Designing a nanobody against a Burkholderiales nucleotidyltransferase domain protein

The target is a nucleotidyltransferase domain-containing protein from a Burkholderiales bacterium: MTPSEALNLHREALRQLCRSYGFARPCVFGSVLTHTDTEDSDLDLLVESQDGTTLFTLAGLEQDAQVLTGVRVSVLTPGFLSPKYRDRVMRQAEPL

The starting nanobody, numbered sequentially rather than by an antibody scheme: QVQLQESGGGLVQPGGSLRLSCTASESISSFLVVGWYRQISGKERELVARIQIGSPPTDYSDSVKGRFTITRDNTKNTVYLQMNSLKRGDTAVYYCNALFIRGRRLKQIWGQGTQVTVSS

The two are predicted to dock like this:
Amino acid sequence: MTPSEALNLHREALRQLCRSYGFARPCVFGSVLTHTDTEDSDLDLLVESQDGTTLFTLAGLEQDAQVLTGVRVSVLTPGFLSPKYRDRVMRQAEPL
Amino acid sequence: QVQLQESGGGLVQPGGSLRLSCTASESISSFLVVGWYRQISGKERELVARIQIGSPPTDYSDSVKGRFTITRDNTKNTVYLQMNSLKRGDTAVYYCNALFIRGRRLKQIWGQGTQVTVSS
């Protein structure tokens, strides 16, 4: 199953999961948006860091999202991206 | 604690029909996903059908498409699996499964299962 297929099935549930972690406006980016995703691709999520967000918070969301969707999920914040890559990702990202 | 109770299993001839019910101990409107899995003797548990919150596509395994239909009734806290055109290969224990959020964490629960036997 590709990340695009998983997103089509689980988009609303994934929104609610992100919200439960305190991320009000999760976004998708990467190969899902360009329709170049394969069964080896991650589902790439972008979330805004909040007070109390730690690496454990992000890892927990990644693991729960993988259980929910059945595909590998990568969760990033803008602050973890290099400035060059961040500008590109921020322009391409679309709301979950 | 959230509990799921399956019912509606039994013995049926090939070509027959059964309807399984899965009733939750609290409102299913807050569940992210509810579905049916089955375990054929000697095999691993496999997806049959699942339904997500909102108006998303219903997910069916290829082996049951066109024969089985999953529906939910929030007023009765119940999810149904209508099984038509049953085959001997559909003989299995059928389990209800739910995914929901409690305390910011994803929780998964299973029912105890109901036996479906298709035999002449």

All structures and binding effects here are computed estimates that would need confirming by experiment.

Problem: Would P57N, in the binder's CDR2 loop, count as an affinity-maturing swap?

Solution: No, it erodes predicted affinity. Neither design settles into a reliable pose, so contacts cannot explain the loss. The starting nanobody remains the template, the best design so far and the one that receives the next swap.

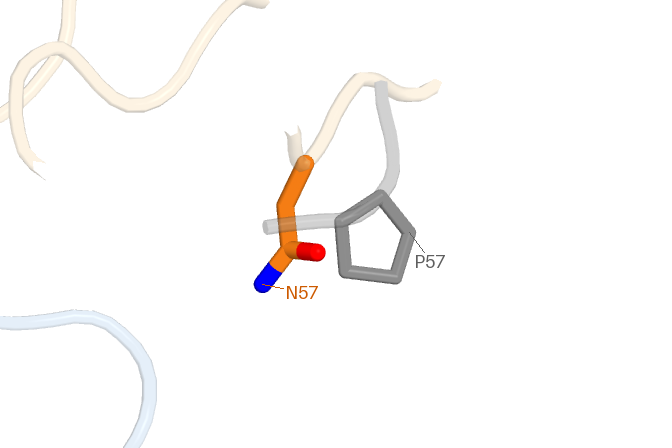
P57N, with the old side chain gray and the new one orange; target residues, blue when shown, are too distant to appear. Here and below, any dashes link polar atoms that lie close in one sampled model; the text goes by what most predictions agree on, which may be fewer bonds.

Problem: Is the CDR2 design R50Q/Q52L worth pursuing for binding?

Solution: No, it is predicted to bind worse. The binder gives up a positive charge and gains a hydrophobic side chain, but its placement is still uncertain and neither swap can be blamed alone.

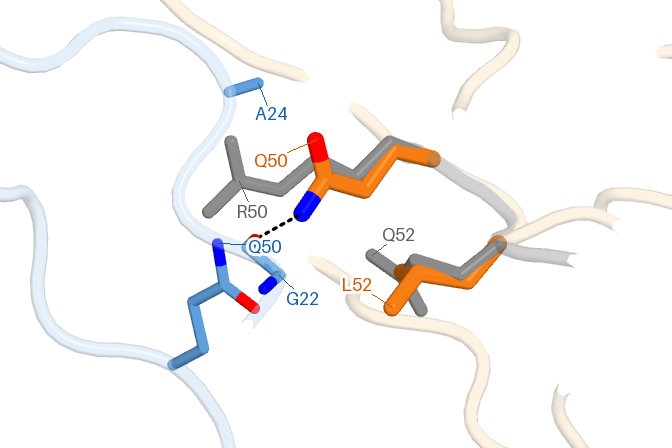
The binder's R50Q/Q52L, with target Gly22, Ala24 and Gln50.

Problem: Does R102G, in CDR3, improve binding, or is it a liability?

Solution: It improves predicted binding and joins the template. The binder now has a defined pose, although Gly102 makes no lasting contact with the target. The benefit may be indirect: glycine could let the loop turn more easily, or the arginine may have been in the way.

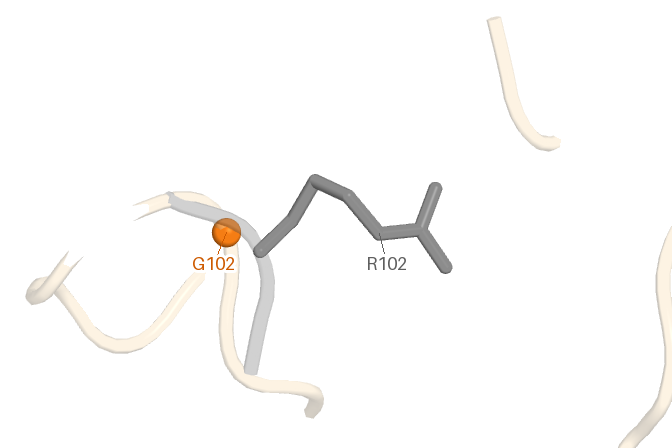
R102G, with no target residue near enough to draw.

Problem: Does the CDR3 design R104G bind more tightly or more loosely than the template?

Solution: Far more loosely, by prediction. Arg104 hydrogen bonds to target Ser20 through its backbone, and with glycine the pose becomes unreliable. Glycine has the same backbone groups, so the cost may come from a floppier loop. Arg104 stays.

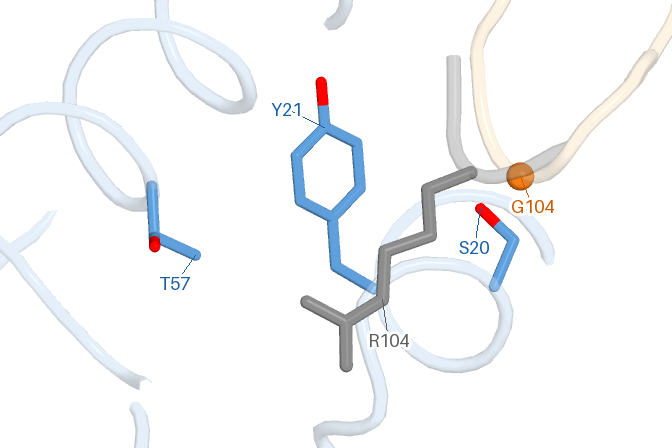
R104G, with target Ser20, Tyr21 and Thr57.

Problem: Does R105L, in CDR3, undermine what the template already does well?

Solution: Yes, predicted binding falls sharply. Arg105 forms a salt bridge with target Asp64, hydrogen bonds to target Tyr21 and lies against both. Leucine can supply neither polar interaction, which probably explains why no convincing pose remains.

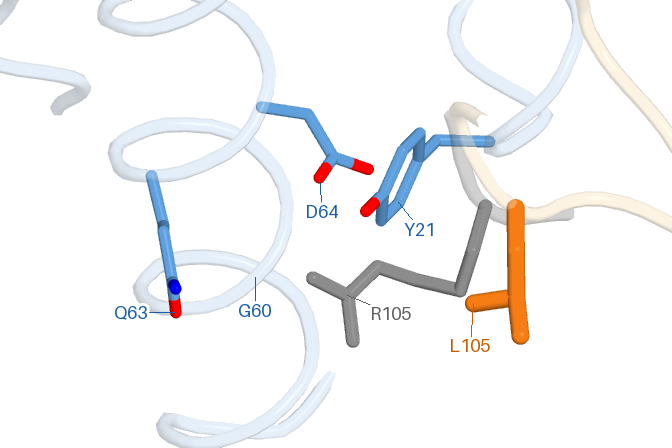
R105L, with target Tyr21, Gly60, Gln63 and Asp64.

Problem: Would L106V, in CDR3, be considered an affinity-maturing change?

Solution: No, it badly erodes computed affinity. Leu106 nestles against target Asp64, Val67 and Leu68, while its backbone hydrogen bonds to that aspartate. With valine the binder has no dependable placement. Although also hydrophobic, valine is shorter and branches nearer the backbone, so it may not reach across this helical patch.

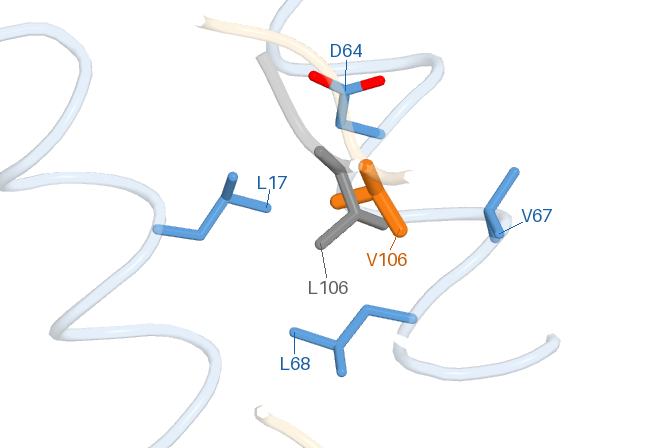
L106V, with target Leu17, Asp64, Val67 and Leu68.

Problem: Is the CDR2 design R50S worth pursuing?

Solution: No, it is expected to bind far worse. Arg50 hydrogen bonds to target His10, and the serine design has no trustworthy pose. Serine can form hydrogen bonds too, but is probably too short to span this gap.

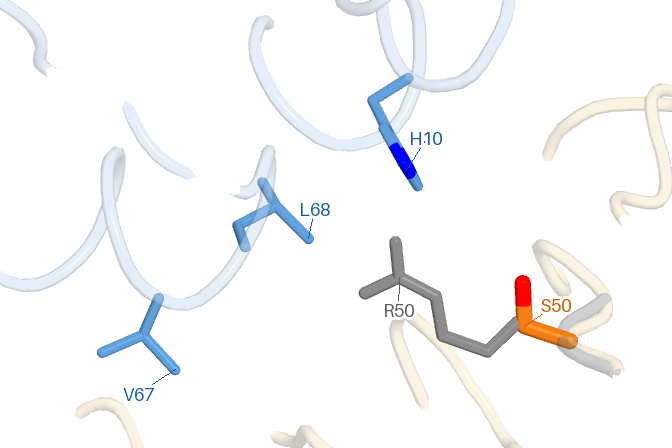
R50S, with target His10, Val67 and Leu68.

Problem: Does Q52D, in CDR2, help binding, or is it a liability?

Solution: It helps predicted binding and is carried forward. Gln52 hydrogen bonds to the backbone of target Leu9, whereas Asp52 bonds to target His10 and rests against His10 and Ala13. A short hydrogen-bond acceptor plausibly suits that histidine.

CDR3 adjusts too. Its Leu99 gains contact with target Val67, while Arg104 loses its bond to target Ser20, and Arg105 and Leu106 stop packing against target Tyr21 and Leu68, respectively.

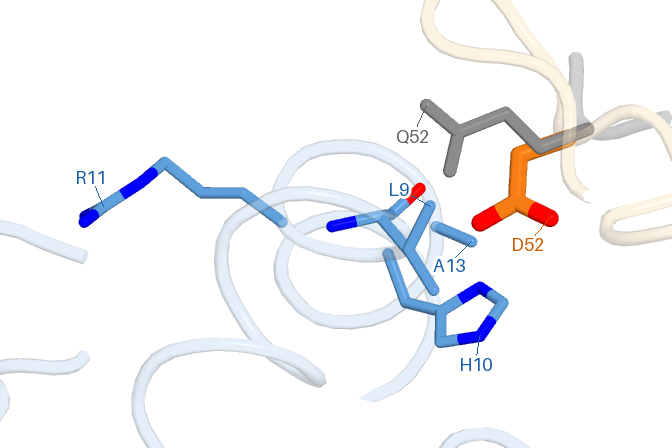
Q52D, with target Leu9, His10, Arg11 and Ala13.

Problem: With Asp52 in the binder, does R104G now tighten or loosen binding?

Solution: It loosens modelled binding again, though less severely. Arg104 now only grazes target Tyr21, and Gly104 only grazes target Ser20 and Tyr21. Such faint contacts do not explain the loss, but added loop flexibility could.

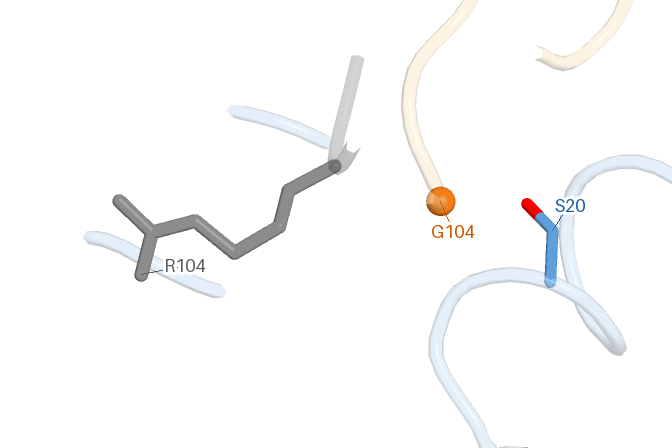
R104G, with target Ser20.

Problem: Does D52T/R104H, spanning CDR2 and CDR3, undermine the template's strengths?

Solution: No, it is predicted to build on them, and becomes the template. Thr52 trades the aspartate's contacts with target His10 and Ala13 for packing against target Leu9, which its methyl group may suit. His104 merely brushes target Ser20, Tyr21 and Asp64. Binder Leu106 regains target Leu68, while binder Leu99 leaves target Val67. Neither swap is tested alone, so the credit belongs to the pair.

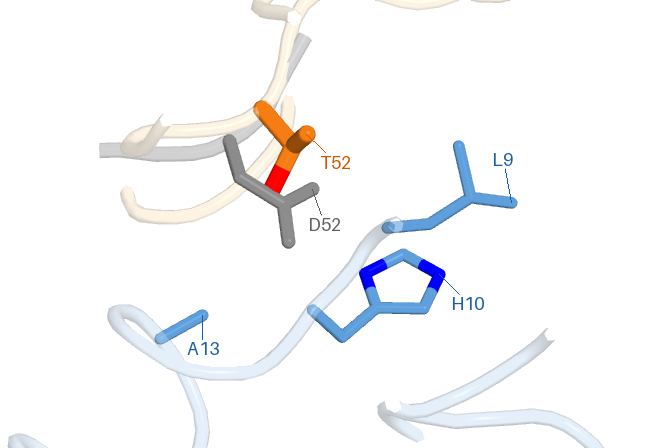
D52T, with target Leu9, His10 and Ala13.

Problem: Would G54V, in CDR2, mature the binder's affinity?

Solution: No, predicted affinity drops steeply. Gly54 makes only glancing contact with target Glu12, yet valine leaves the pose unresolved. The loop may need glycine's small size, or a backbone shape that valine adopts poorly.

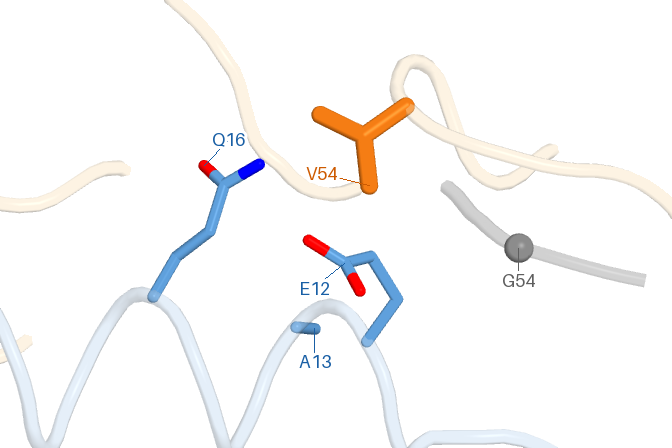
G54V, with target Glu12, Ala13 and Gln16.

Problem: Is P56D, also in CDR2, worth pursuing for binding?

Solution: No, it is computed to bind much worse. Neither proline nor aspartate holds a contact here, but nearby binder Ile53 loses its packing against target Glu12, Ala13 and Gln16. Proline may brace the loop so that the isoleucine meets this helix.

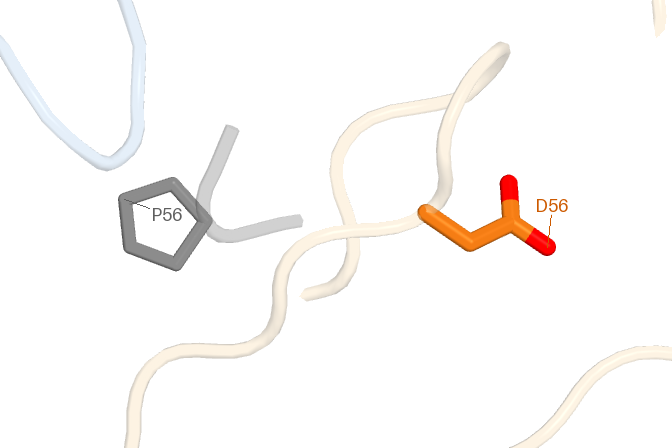
P56D, with no target residue near enough to draw.

Problem: Does G54V/H104G, across CDR2 and CDR3, improve binding, or is it a liability?

Solution: It is a large predicted liability. Light contacts become firmer ones, with Val54 leaning on target Glu12 and the Gly104 backbone bonding to target Ser20. Binder Arg50 also gains a hydrogen bond to the backbone of target Leu68, and binder Pro57 meets target Leu9. However, Ile53 again comes off target Glu12, Ala13 and Gln16, a loss that may outweigh those gains.

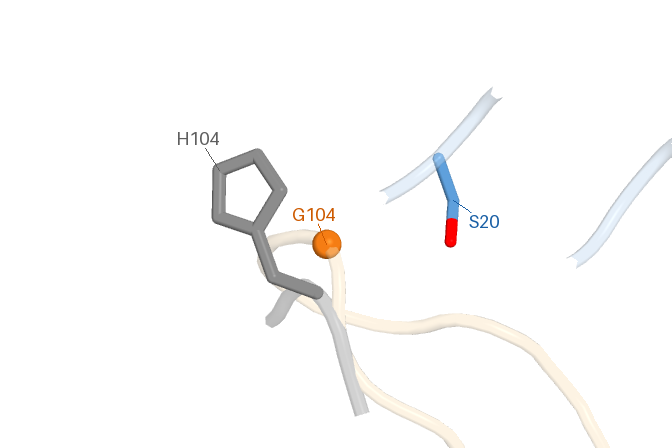
H104G, with target Ser20.

Problem: Does G54V/K107Q, another CDR2 and CDR3 pairing, bind more tightly or more loosely than the template?

Solution: Much more loosely in the prediction, with no reliable pose. In the template, Gly54 just skims target Glu12 and Lys107 has no persistent target partner. G54V is similarly damaging alone, so it could account for the result, and K107Q does not rescue it.

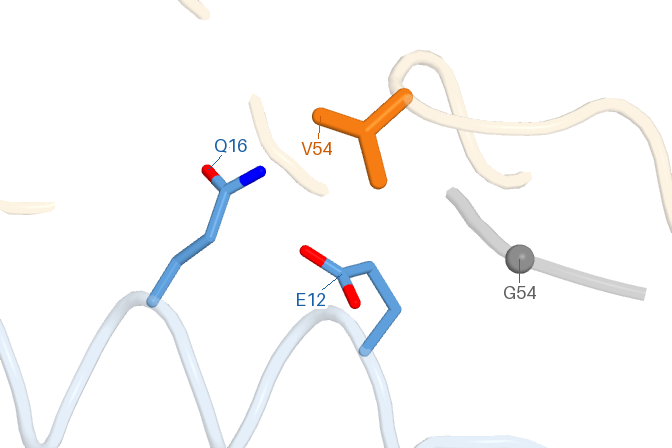
G54V, with target Glu12 and Gln16.

Problem: Does L32E, in CDR1, undermine what the template does well?

Solution: Yes, it greatly weakens predicted binding and leaves the pose uncertain. Leu32 sits against target Ala13 and Gln16. Glutamate would put a charge into that snug contact, probably shedding water without finding a compensating partner.

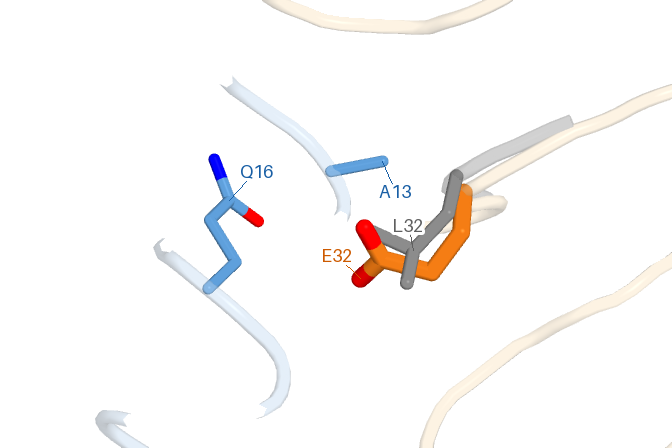
L32E, with target Ala13 and Gln16.

Problem: Would I53M/H104R, in CDR2 and CDR3, count as affinity maturing?

Solution: Yes, it matures predicted affinity, and both swaps are kept. Met53 covers target Glu12, Ala13 and Gln16 as isoleucine does, while binder Thr52 and the Gly54 backbone gain hydrogen bonds to the backbone of target Leu9. Flexible, unbranched methionine may let CDR2 settle more comfortably.

In place of histidine's faint contacts, Arg104 bonds through its backbone to target Ser20 and also bonds to the backbone of target Tyr21. Binder Leu32 and Arg105 lose packing against target Gln16 and Asp64, respectively, though the salt bridge survives. The two swaps' contributions cannot be separated.

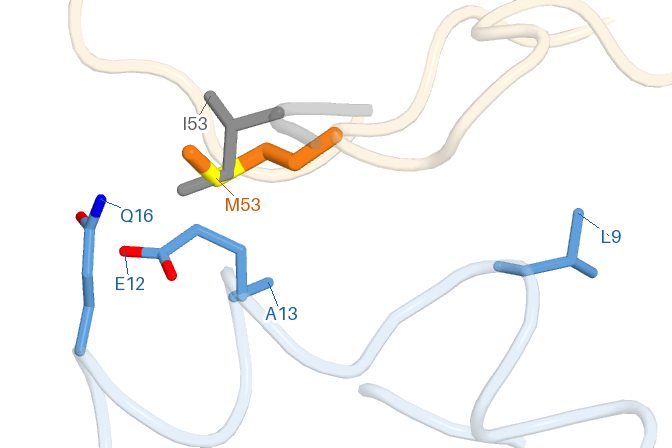
I53M, with target Leu9, Glu12, Ala13 and Gln16.

This last design is the best overall. It differs from the start by Q52T/I53M/R102G, has a confidently modelled interface and is predicted to bind far better.

Its sequence: QVQLQESGGGLVQPGGSLRLSCTASESISSFLVVGWYRQISGKERELVARITMGSPPTDYSDSVKGRFTITRDNTKNTVYLQMNSLKRGDTAVYYCNALFIGGRRLKQIWGQGTQVTVSS

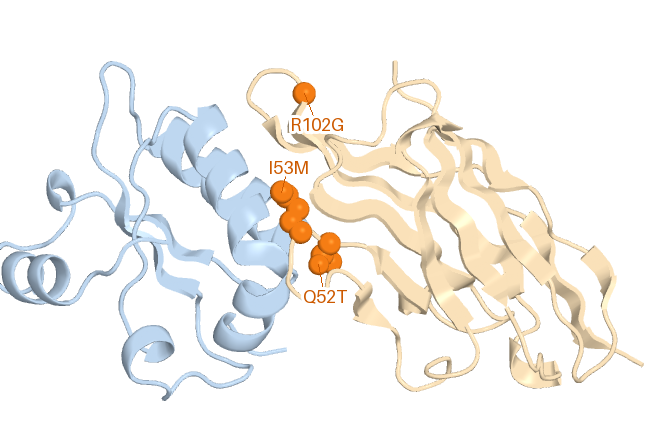
The final complex, with the target pale blue, the binder pale orange and the side chains that differ from the start as orange spheres.

Against this target, the predictions favor a CDR3 that pairs a positive charge with hydrophobic bulk. Arg105 supplies the salt bridge to target Asp64 and a hydrogen bond to target Tyr21, and Leu106 has the reach to cover target Val67 and Leu68. Alongside them, Leu99 meets target Leu68, Ile101 lies on target Gln16, Leu17 and Ser20, and Arg104 hydrogen bonds to target Ser20 and Tyr21.

Along the target's stretch from Leu9 to Gln16, they favor hydrophobic side chains at binder positions 32 and 53, a compact hydrogen-bonding residue such as threonine at 52, and glycine at 54, with binder Asp59 also resting on target Leu9. They favor keeping binder Arg50, Pro56 and Gly102 as well, although none is among the final contacts.

The swaps they disfavor are those that shorten Leu106 or Arg50, make position 105 hydrophobic, put an acidic residue at 32 or 56, or place valine at 54 or glycine at 104. Extra contacts alone do not ensure better predicted binding, and residues that seem to shape the loops can matter as much as those that touch the target.